Researcher: The target is Protein ElaA: MSSSSSHSLSLRWQCLRFEQLSTTQLYALLRLRSDVFVVEQQCAYPELDGKDVLPGVLHLLGSTDDAALAAYLRVLPPGVSYSEPSIGRVVIAAAQRGHGFAHALLREGLRVMQQHWPASAVQLGAQSHLQAFYAAHGFTPSSAVYLEDGIPHIDMLRRADAATQEPA

The starting minibinder is: GDEEAEKLAKEFEERVDELEEKYKDYGIDWLYALSEEDKEKAFELVEKLINLKEPEELKDYFSTELYGVFMAFLYEYRKKNQ

Modelled complex:
């Protein structure tokens, strides 16, 4: 059961390595990332950063019942960007906003990471206006605020808490 | 002076709290989902604050969290007024 408050809406989740993505899935997720991060946010940068194809990288896709891609994030294994495993490229399709899907996406991403690295903290770099969003999922600041291309960012860490994750 | 900046910083905090609650279902998109009216009201407070203090000085009037939100609104305000 989704923990979001979206009563009549849920997403179908697929967590796939690069070689498991169909060409249609790959196109859809790259289009979603480009449409939001480059076009909508008006930020010209190499959004395809070479990490999508690395061993152990996971692509989490959330789709509606009619198979439209609504939500996406990328999971990087330890040592790719941080010593901890990390999350990035968190994105919701513009047409699917306002239904709590970002919270559902992050919850599912954390569930996947718990399965792959059960004893590990989770790291991310956030635009600093999203601290409250990530704090709701157990992240706390792990760096000072810094500027990246003039935009304030902060690293945030979710500690491994095996006591709260252990089955009875 | 400092009293006026403190008053405006508190007003900005209250406005941000209202907006984060109003747009809570937008999650990571909340700032970019704001109506034009909501953006304009926030930009008015940003403008008043930067007329009193440099953005770096305003750091002392905000929590780290609120400063991050303020800087994001400032970035968008400057883009609109370029």
């Amino acid at each position: 059961m989704s923990s979001s408050s979206s009563h009549s809406l849920s997403l179908r989740w697929q967590c796939l390595r690069f070689e498991q993505l169909s060409t249609t899935q790959l196109y859809a997720l790259l289009r979603l990332r480009s449409d939001v991060f480059v076009v909508e946010q008006q930020c010209a940068y190499p959004e395809l950063d070479g990490k999508d194809v690395l061993p152990g990288v996971l692509h989490l896709l959330g789709s509606t019942d009619d198979a439209a891609l609504a939500a996406y994030l990328r999971v990087l294994p330890p040592g790719v960007s941080y010593s901890e495993p990390s999350i990035g490229r968190v994105v919701i399709a513009a047409a699917q906003r306002g239904h709590g899907f970002a919270h559902a996406l992050l919850r599912e991403g954390l569930r996947v990471m718990q399965q792959h690295w059960p004893a590990s903290a989770v790291q991310l770099g956030a635009q600093s206006h999203l601290q409250a969003f990530y704090a709701a999922h157990g992240f706390t600041p792990s760096s000072a605020v810094y500027l990246e291309d003039g935009i304030p960012h902060i690293d945030m860490l979710r500690r491994a808490d095996a006591a709260t994750q252990e089955p009875a | 002076g400092d009293e006026e900046a403190e008053k405006l910083a508190k007003e900005f905090e209250e406005r941000v709290d209202e907006l984060e609650e109003k747009y809570k279902d937008y999650g990571i998109d909340w700032l970019y989902a704001l109506s034009e009216e909501d953006k304009e009201k926030a930009f008015e407070l940003v403008e008043k604050l930067i007329n009193l203090k440099e953005p770096e000085e305003l750091k002392d009037y905000f929590s780290t969290e609120l400063y991050g939100v303020f800087m994001a609104f400032l970035y968008e305000y400057r883009k609109k007024n370029q």

Modeller: All structures and binding effects here are predictions; none of these binders has been made or tested.

Researcher: Binder Asp29 forms a salt bridge with target Arg97, and binder Gly68's backbone hydrogen-bonds to target Ser128. Should we expect improvement from Asp29→Trp with Gly68→Tyr?

Modeller: No, expect a steep decline. No reliable binding pose emerges. Lost charge pairing or added bulk could be responsible.

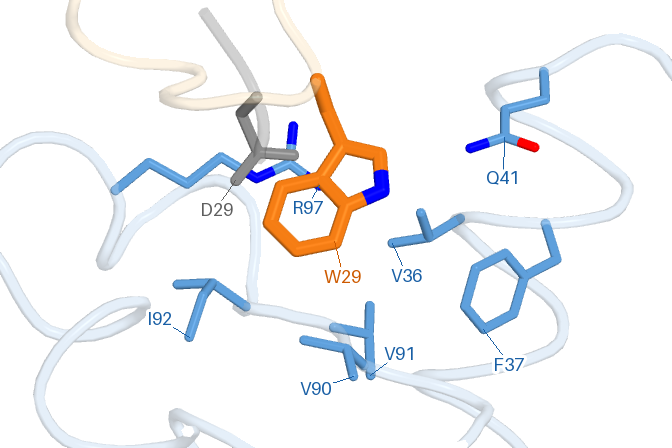
Asp29→Trp, old side chain gray and new orange, with target residues including Ile92 and Arg97 in blue. Only one of the repeated predictions is pictured each time, with dashes for its possible hydrogen bonds; the text goes by what most predictions agree on, which may be fewer bonds.

Researcher: Binder Asp25 meets target Gly98 and Gly100; binder Leu31 rests against target His129. What do Asp25→Ser and Leu31→Tyr do to the interaction?

Modeller: They are predicted to loosen it greatly. The binder's placement becomes uncertain, and neither replacement can be singled out.

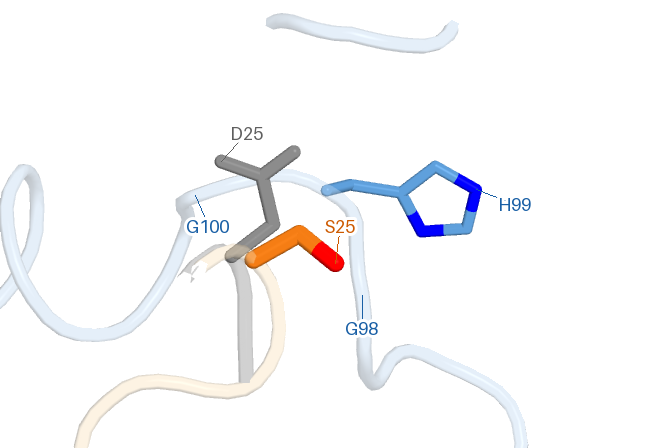
Asp25→Ser beside target Gly98, His99 and Gly100.

Researcher: Binder Trp30 grazes target His129 and Leu130. Is predicted binding diminished by Trp30→Leu with its neighbour's replacement, Leu31→Glu?

Modeller: Yes, severely, with no dependable pose. Removing hydrophobic cover around target His129 may be costly.

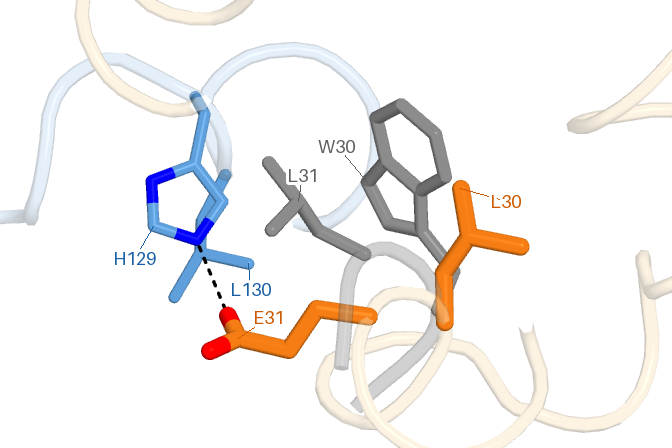
Trp30→Leu and Leu31→Glu beside target His129 and Leu130.

Researcher: Should Tyr32→Gly, Glu65→Leu and Lys79→Leu help? The tyrosine brushes target Gln127 and His129, the glutamate contacts Gln131 and Ala132, and the lysine skims Gln41 and Gln42.

Modeller: No, expect a large decline. Binder Leu65 keeps the glutamate's partners, but the other two make no lasting contact. Glycine might also destabilize its helix.

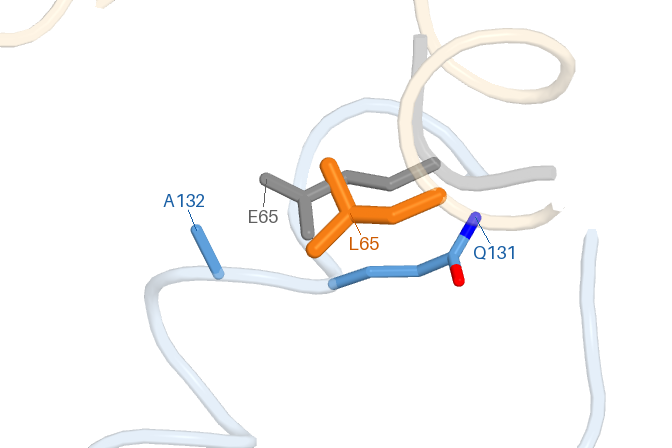
Glu65→Leu beside target Gln131 and Ala132.

Researcher: Binder Ile28 nestles among target Val90, Val91, Ile92, Ala102, Leu130 and Phe133. What does Ile28→Phe do, combined with Gly68→Tyr beside target Ser128?

Modeller: The modelled interaction loosens sharply, leaving no convincing pose. Either ring could crowd the interface.

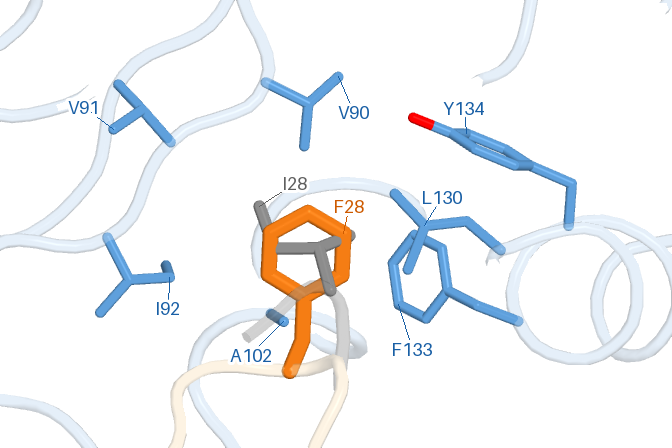
Ile28→Phe among target residues including Val90, Ala102 and Phe133.

Researcher: Is predicted binding diminished in the Lys24→Ile, Asp29→Val, Tyr75→Leu mutant? The original residues respectively graze target His103, pair with Arg97 and lie against Ile151.

Modeller: Yes, greatly. The pose is uncertain. Valine cannot keep the salt bridge, though the other replacements may contribute.

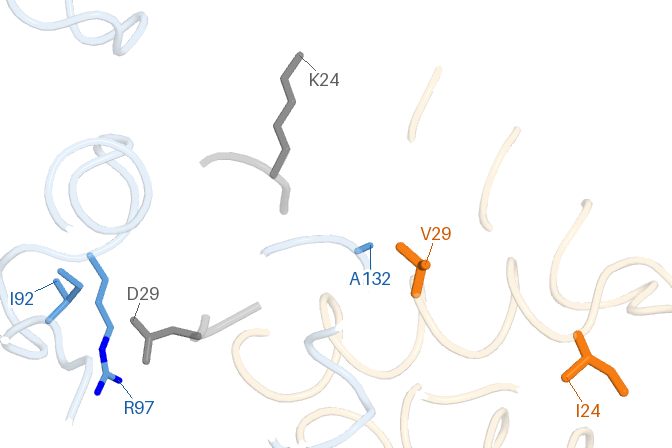
Asp29→Val and Lys24→Ile, laid onto the earlier design's pose, with target Ile92, Arg97 and Ala132.

Researcher: Should we expect gains from Asp25→Val, Tyr26→Trp and Glu65→Pro? The aspartate meets target Gly98 and Gly100, the tyrosine Arg97 and Gly98, and the glutamate Gln131 and Ala132.

Modeller: No, expect a decline. Most contacts survive and some appear, but binder Pro65 loses target Ala132 and may strain its own helix.

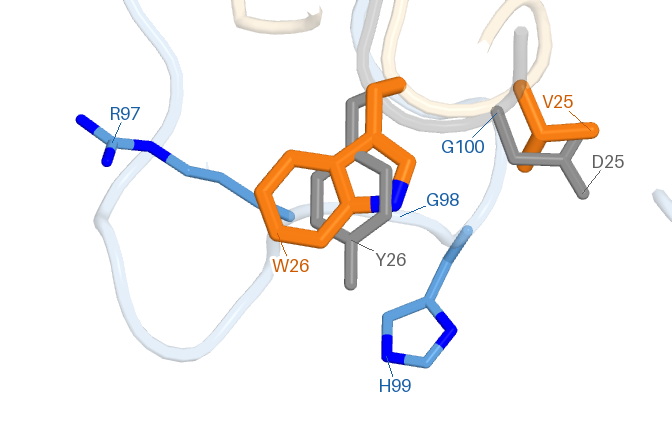
Asp25→Val and Tyr26→Trp beside target Arg97 through Gly100.

Researcher: Binder loop residue Gly27 lightly touches target Ala102 and Phe133. What does Gly27→Lys alone do?

Modeller: It loosens the predicted interaction. Lysine reaches target Ala102 and His103, but contacts shift elsewhere, and binder Asp25 loses its backbone hydrogen bond to target Gly100. A target helix begins here, and its exposed backbone NH groups probably suit positive charge poorly.

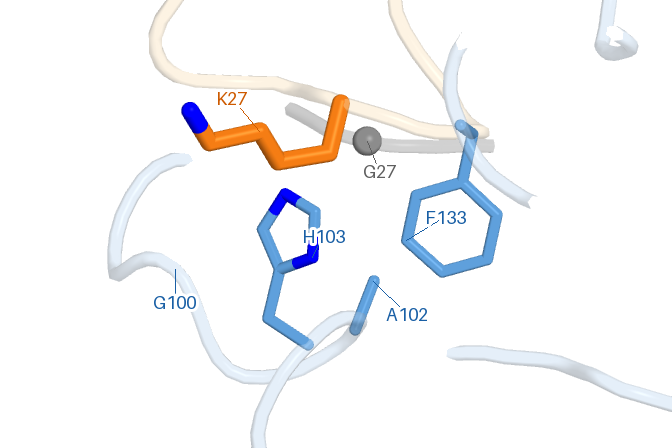
Gly27→Lys with target Gly100, Ala102, His103 and Phe133.

Researcher: Is predicted binding diminished by Asp29→Lys alone, at the salt bridge to target Arg97?

Modeller: Yes, drastically, and no trustworthy pose remains. Attraction presumably becomes repulsion. This single replacement shows that the position matters by itself.

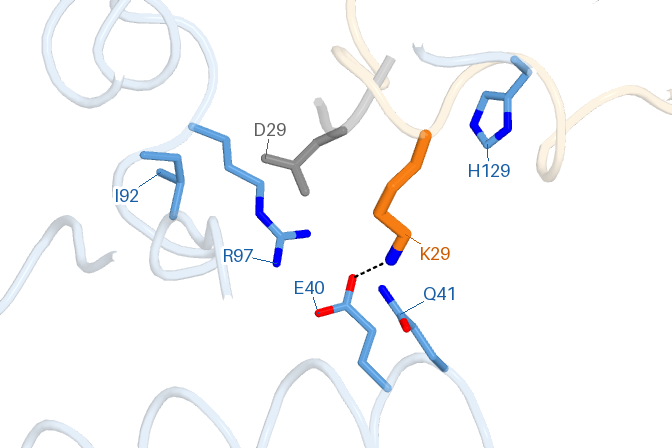
Asp29→Lys with target residues including Glu40, Ile92 and Arg97.

Researcher: Should Glu20→His, Leu31→Asp and Met71→Phe improve things? The glutamate skims target Ala132, the leucine contacts His129, and the methionine Pro152.

Modeller: No, expect weaker binding. Those partners remain, and binder Asp31 adds a hydrogen bond to target His129, but binder Tyr75 loses target Ile151. Perhaps the new phenylalanine displaces that tyrosine.

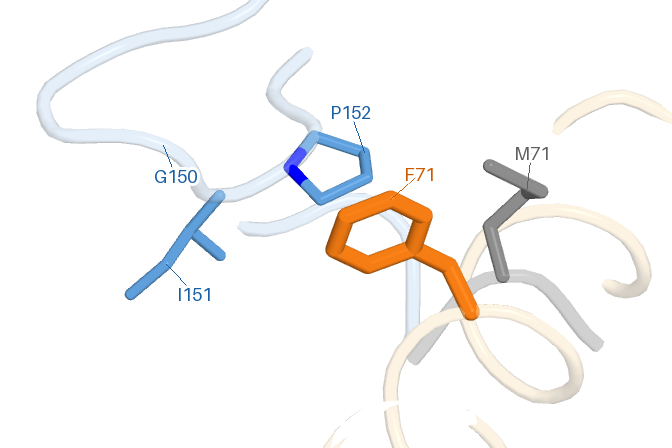
Met71→Phe beside target Gly150, Ile151 and Pro152.

Researcher: Glu56, in the binder's fourth helix, has no persistent target contact. What does Glu56→Lys do?

Modeller: It tightens the predicted interaction, and this mutant becomes the incumbent, the design that carries forward. Lysine makes no persistent contact either, so contacts don't explain the gain.

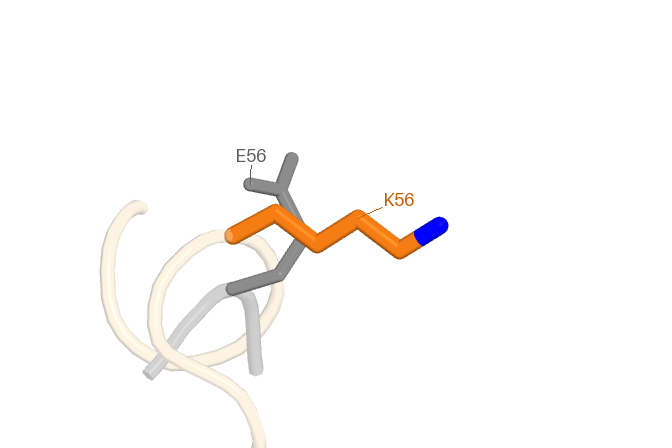
Glu56→Lys, with no target residue near enough to draw.

Researcher: In this incumbent, Glu20 brushes target His129 and Ala132, while binder Glu65 contacts target Gln131 and Ala132. Do Glu20→Tyr and Glu65→Asp diminish predicted binding?

Modeller: Yes, greatly. The binder has no clear placement. Aspartate keeps the charge but is shorter and less favorable in helices, which may matter.

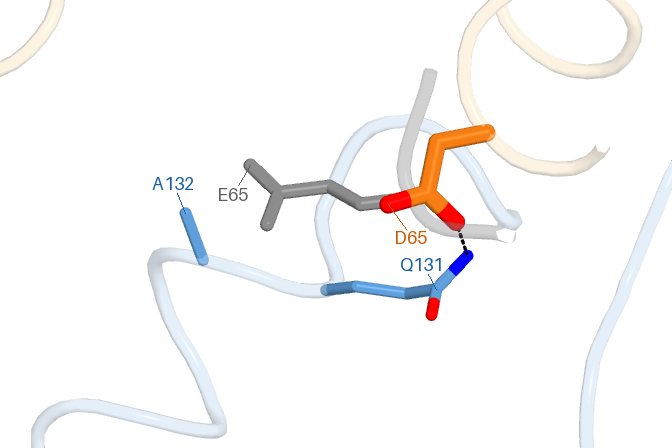
Glu65→Asp beside target Gln131 and Ala132.

Researcher: Should we expect improvement from Gly27→Glu, Ile28→Leu and Leu31→Phe? The glycine grazes target Ala102, Leu130 and Phe133, the isoleucine occupies that hydrophobic pocket, and the leucine meets target His129.

Modeller: Yes, improvement is expected, and all three carry forward. Binder Glu27 hydrogen-bonds to the backbone of target Phe101, Ala102 and His103, plausibly capping the helix with a charge that suits it better than lysine's. Binder Leu28 keeps target Ala102, Leu130 and Phe133, and binder Phe31 keeps target His129. The replacements' individual contributions are unresolved.

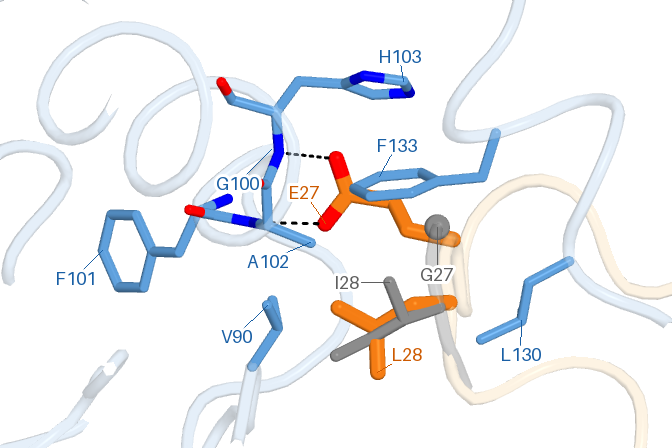
Ile28→Leu and Gly27→Glu with target residues including Phe101, Ala102, His103 and Phe133.

Researcher: What do Leu28→Met, Ala72→Tyr and Lys79→Arg do? The leucine sits in that pocket, the alanine touches target His129, and the lysine now hydrogen-bonds to target Gln42's backbone.

Modeller: Nothing notable; the predicted interaction holds and the incumbent stays. Methionine adds target Val90, Val91 and Ile92, tyrosine adds Ile151, and arginine bonds to Gln42. However, binder Trp30 and Phe31 lose target His129, possibly cancelling the gains.

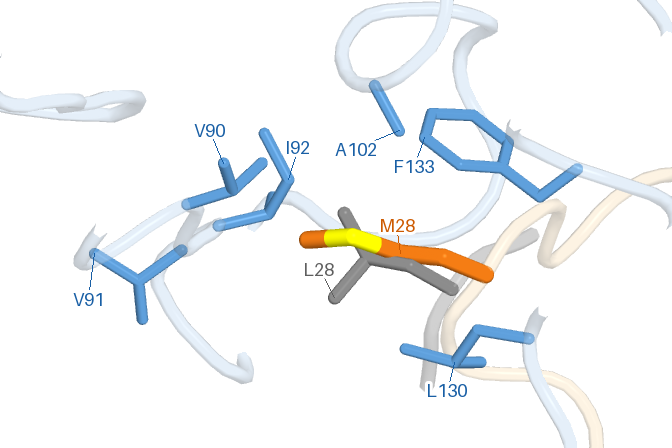
Leu28→Met among target residues including Val90, Ile92 and Phe133.

Researcher: Is predicted binding diminished by Glu27→Asn, Asp29→Ser and Val69→Ala? The originals respectively cap the target helix, pair with target Arg97 and touch target His129.

Modeller: Yes, severely, without a credible pose. Removing both acidic anchors is a likely cause.

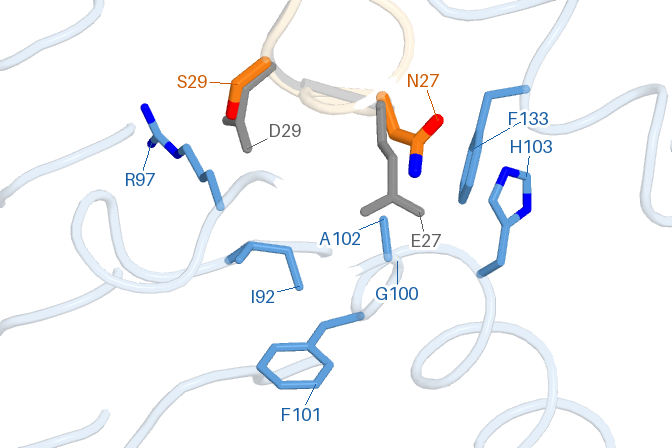
Glu27→Asn and Asp29→Ser with target residues including Arg97, Phe101 and His103.

Researcher: Binder Glu20 now lacks a stable target contact, and binder Ala72 lies against target His129. Should Glu20→Tyr with Ala72→Ser help?

Modeller: Yes, expect improvement; both are kept. Tyrosine rests on target Ala132, while serine hydrogen-bonds to target Ser128 and His129, adding polar contacts with little bulk. Either could help. Tyrosine's acceptance here also casts suspicion on Glu65→Asp in their earlier pairing.

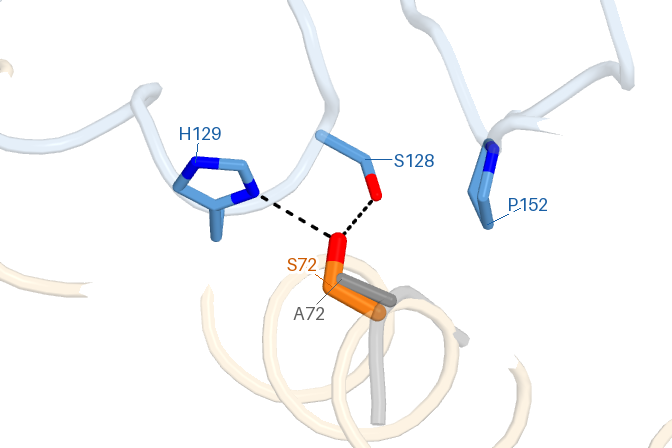
Ala72→Ser beside target Ser128, His129 and Pro152.

Researcher: Which design is best overall?

Modeller: This incumbent, predicted to be far better than the start, carries Glu20→Tyr, Gly27→Glu, Ile28→Leu, Leu31→Phe, Glu56→Lys and Ala72→Ser: GDEEAEKLAKEFEERVDELYEKYKDYELDWFYALSEEDKEKAFELVEKLINLKEPKELKDYFSTELYGVFMSFLYEYRKKNQ

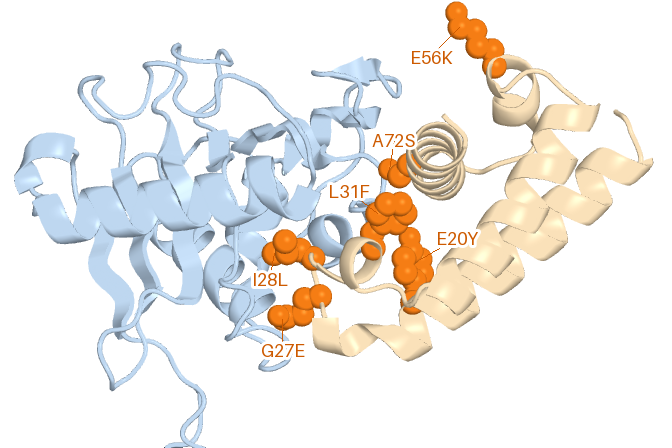
The final complex, target pale blue and binder pale orange, with changed side chains as orange spheres.

Researcher: What does this target want from a binder?

Modeller: The predictions favor two binder acids flanking an aliphatic residue: Glu27 at the target helix starting with Phe101, Asp29 against target Arg97, and Leu28 on target Ala102 and Phe133. They also favor surrounding target His129 with aromatics at binder positions 30 to 32, plus Val69 and a small, polar Ser72. Binder Glu65 lies against target Gln131 and Ala132, while the binder's hydrophobic Met71 and Tyr75 cover target Ile151 and Pro152. Binder Tyr20 adds contact, and Lys56 helps for unclear reasons.

They argue most directly against lysine at binder positions 27 and 29, and every mutant lacking Asp29 fares badly. Aromatics at binder positions 28 and 68 and replacements of Glu65 also look unfavorable, though that evidence comes only from combined changes.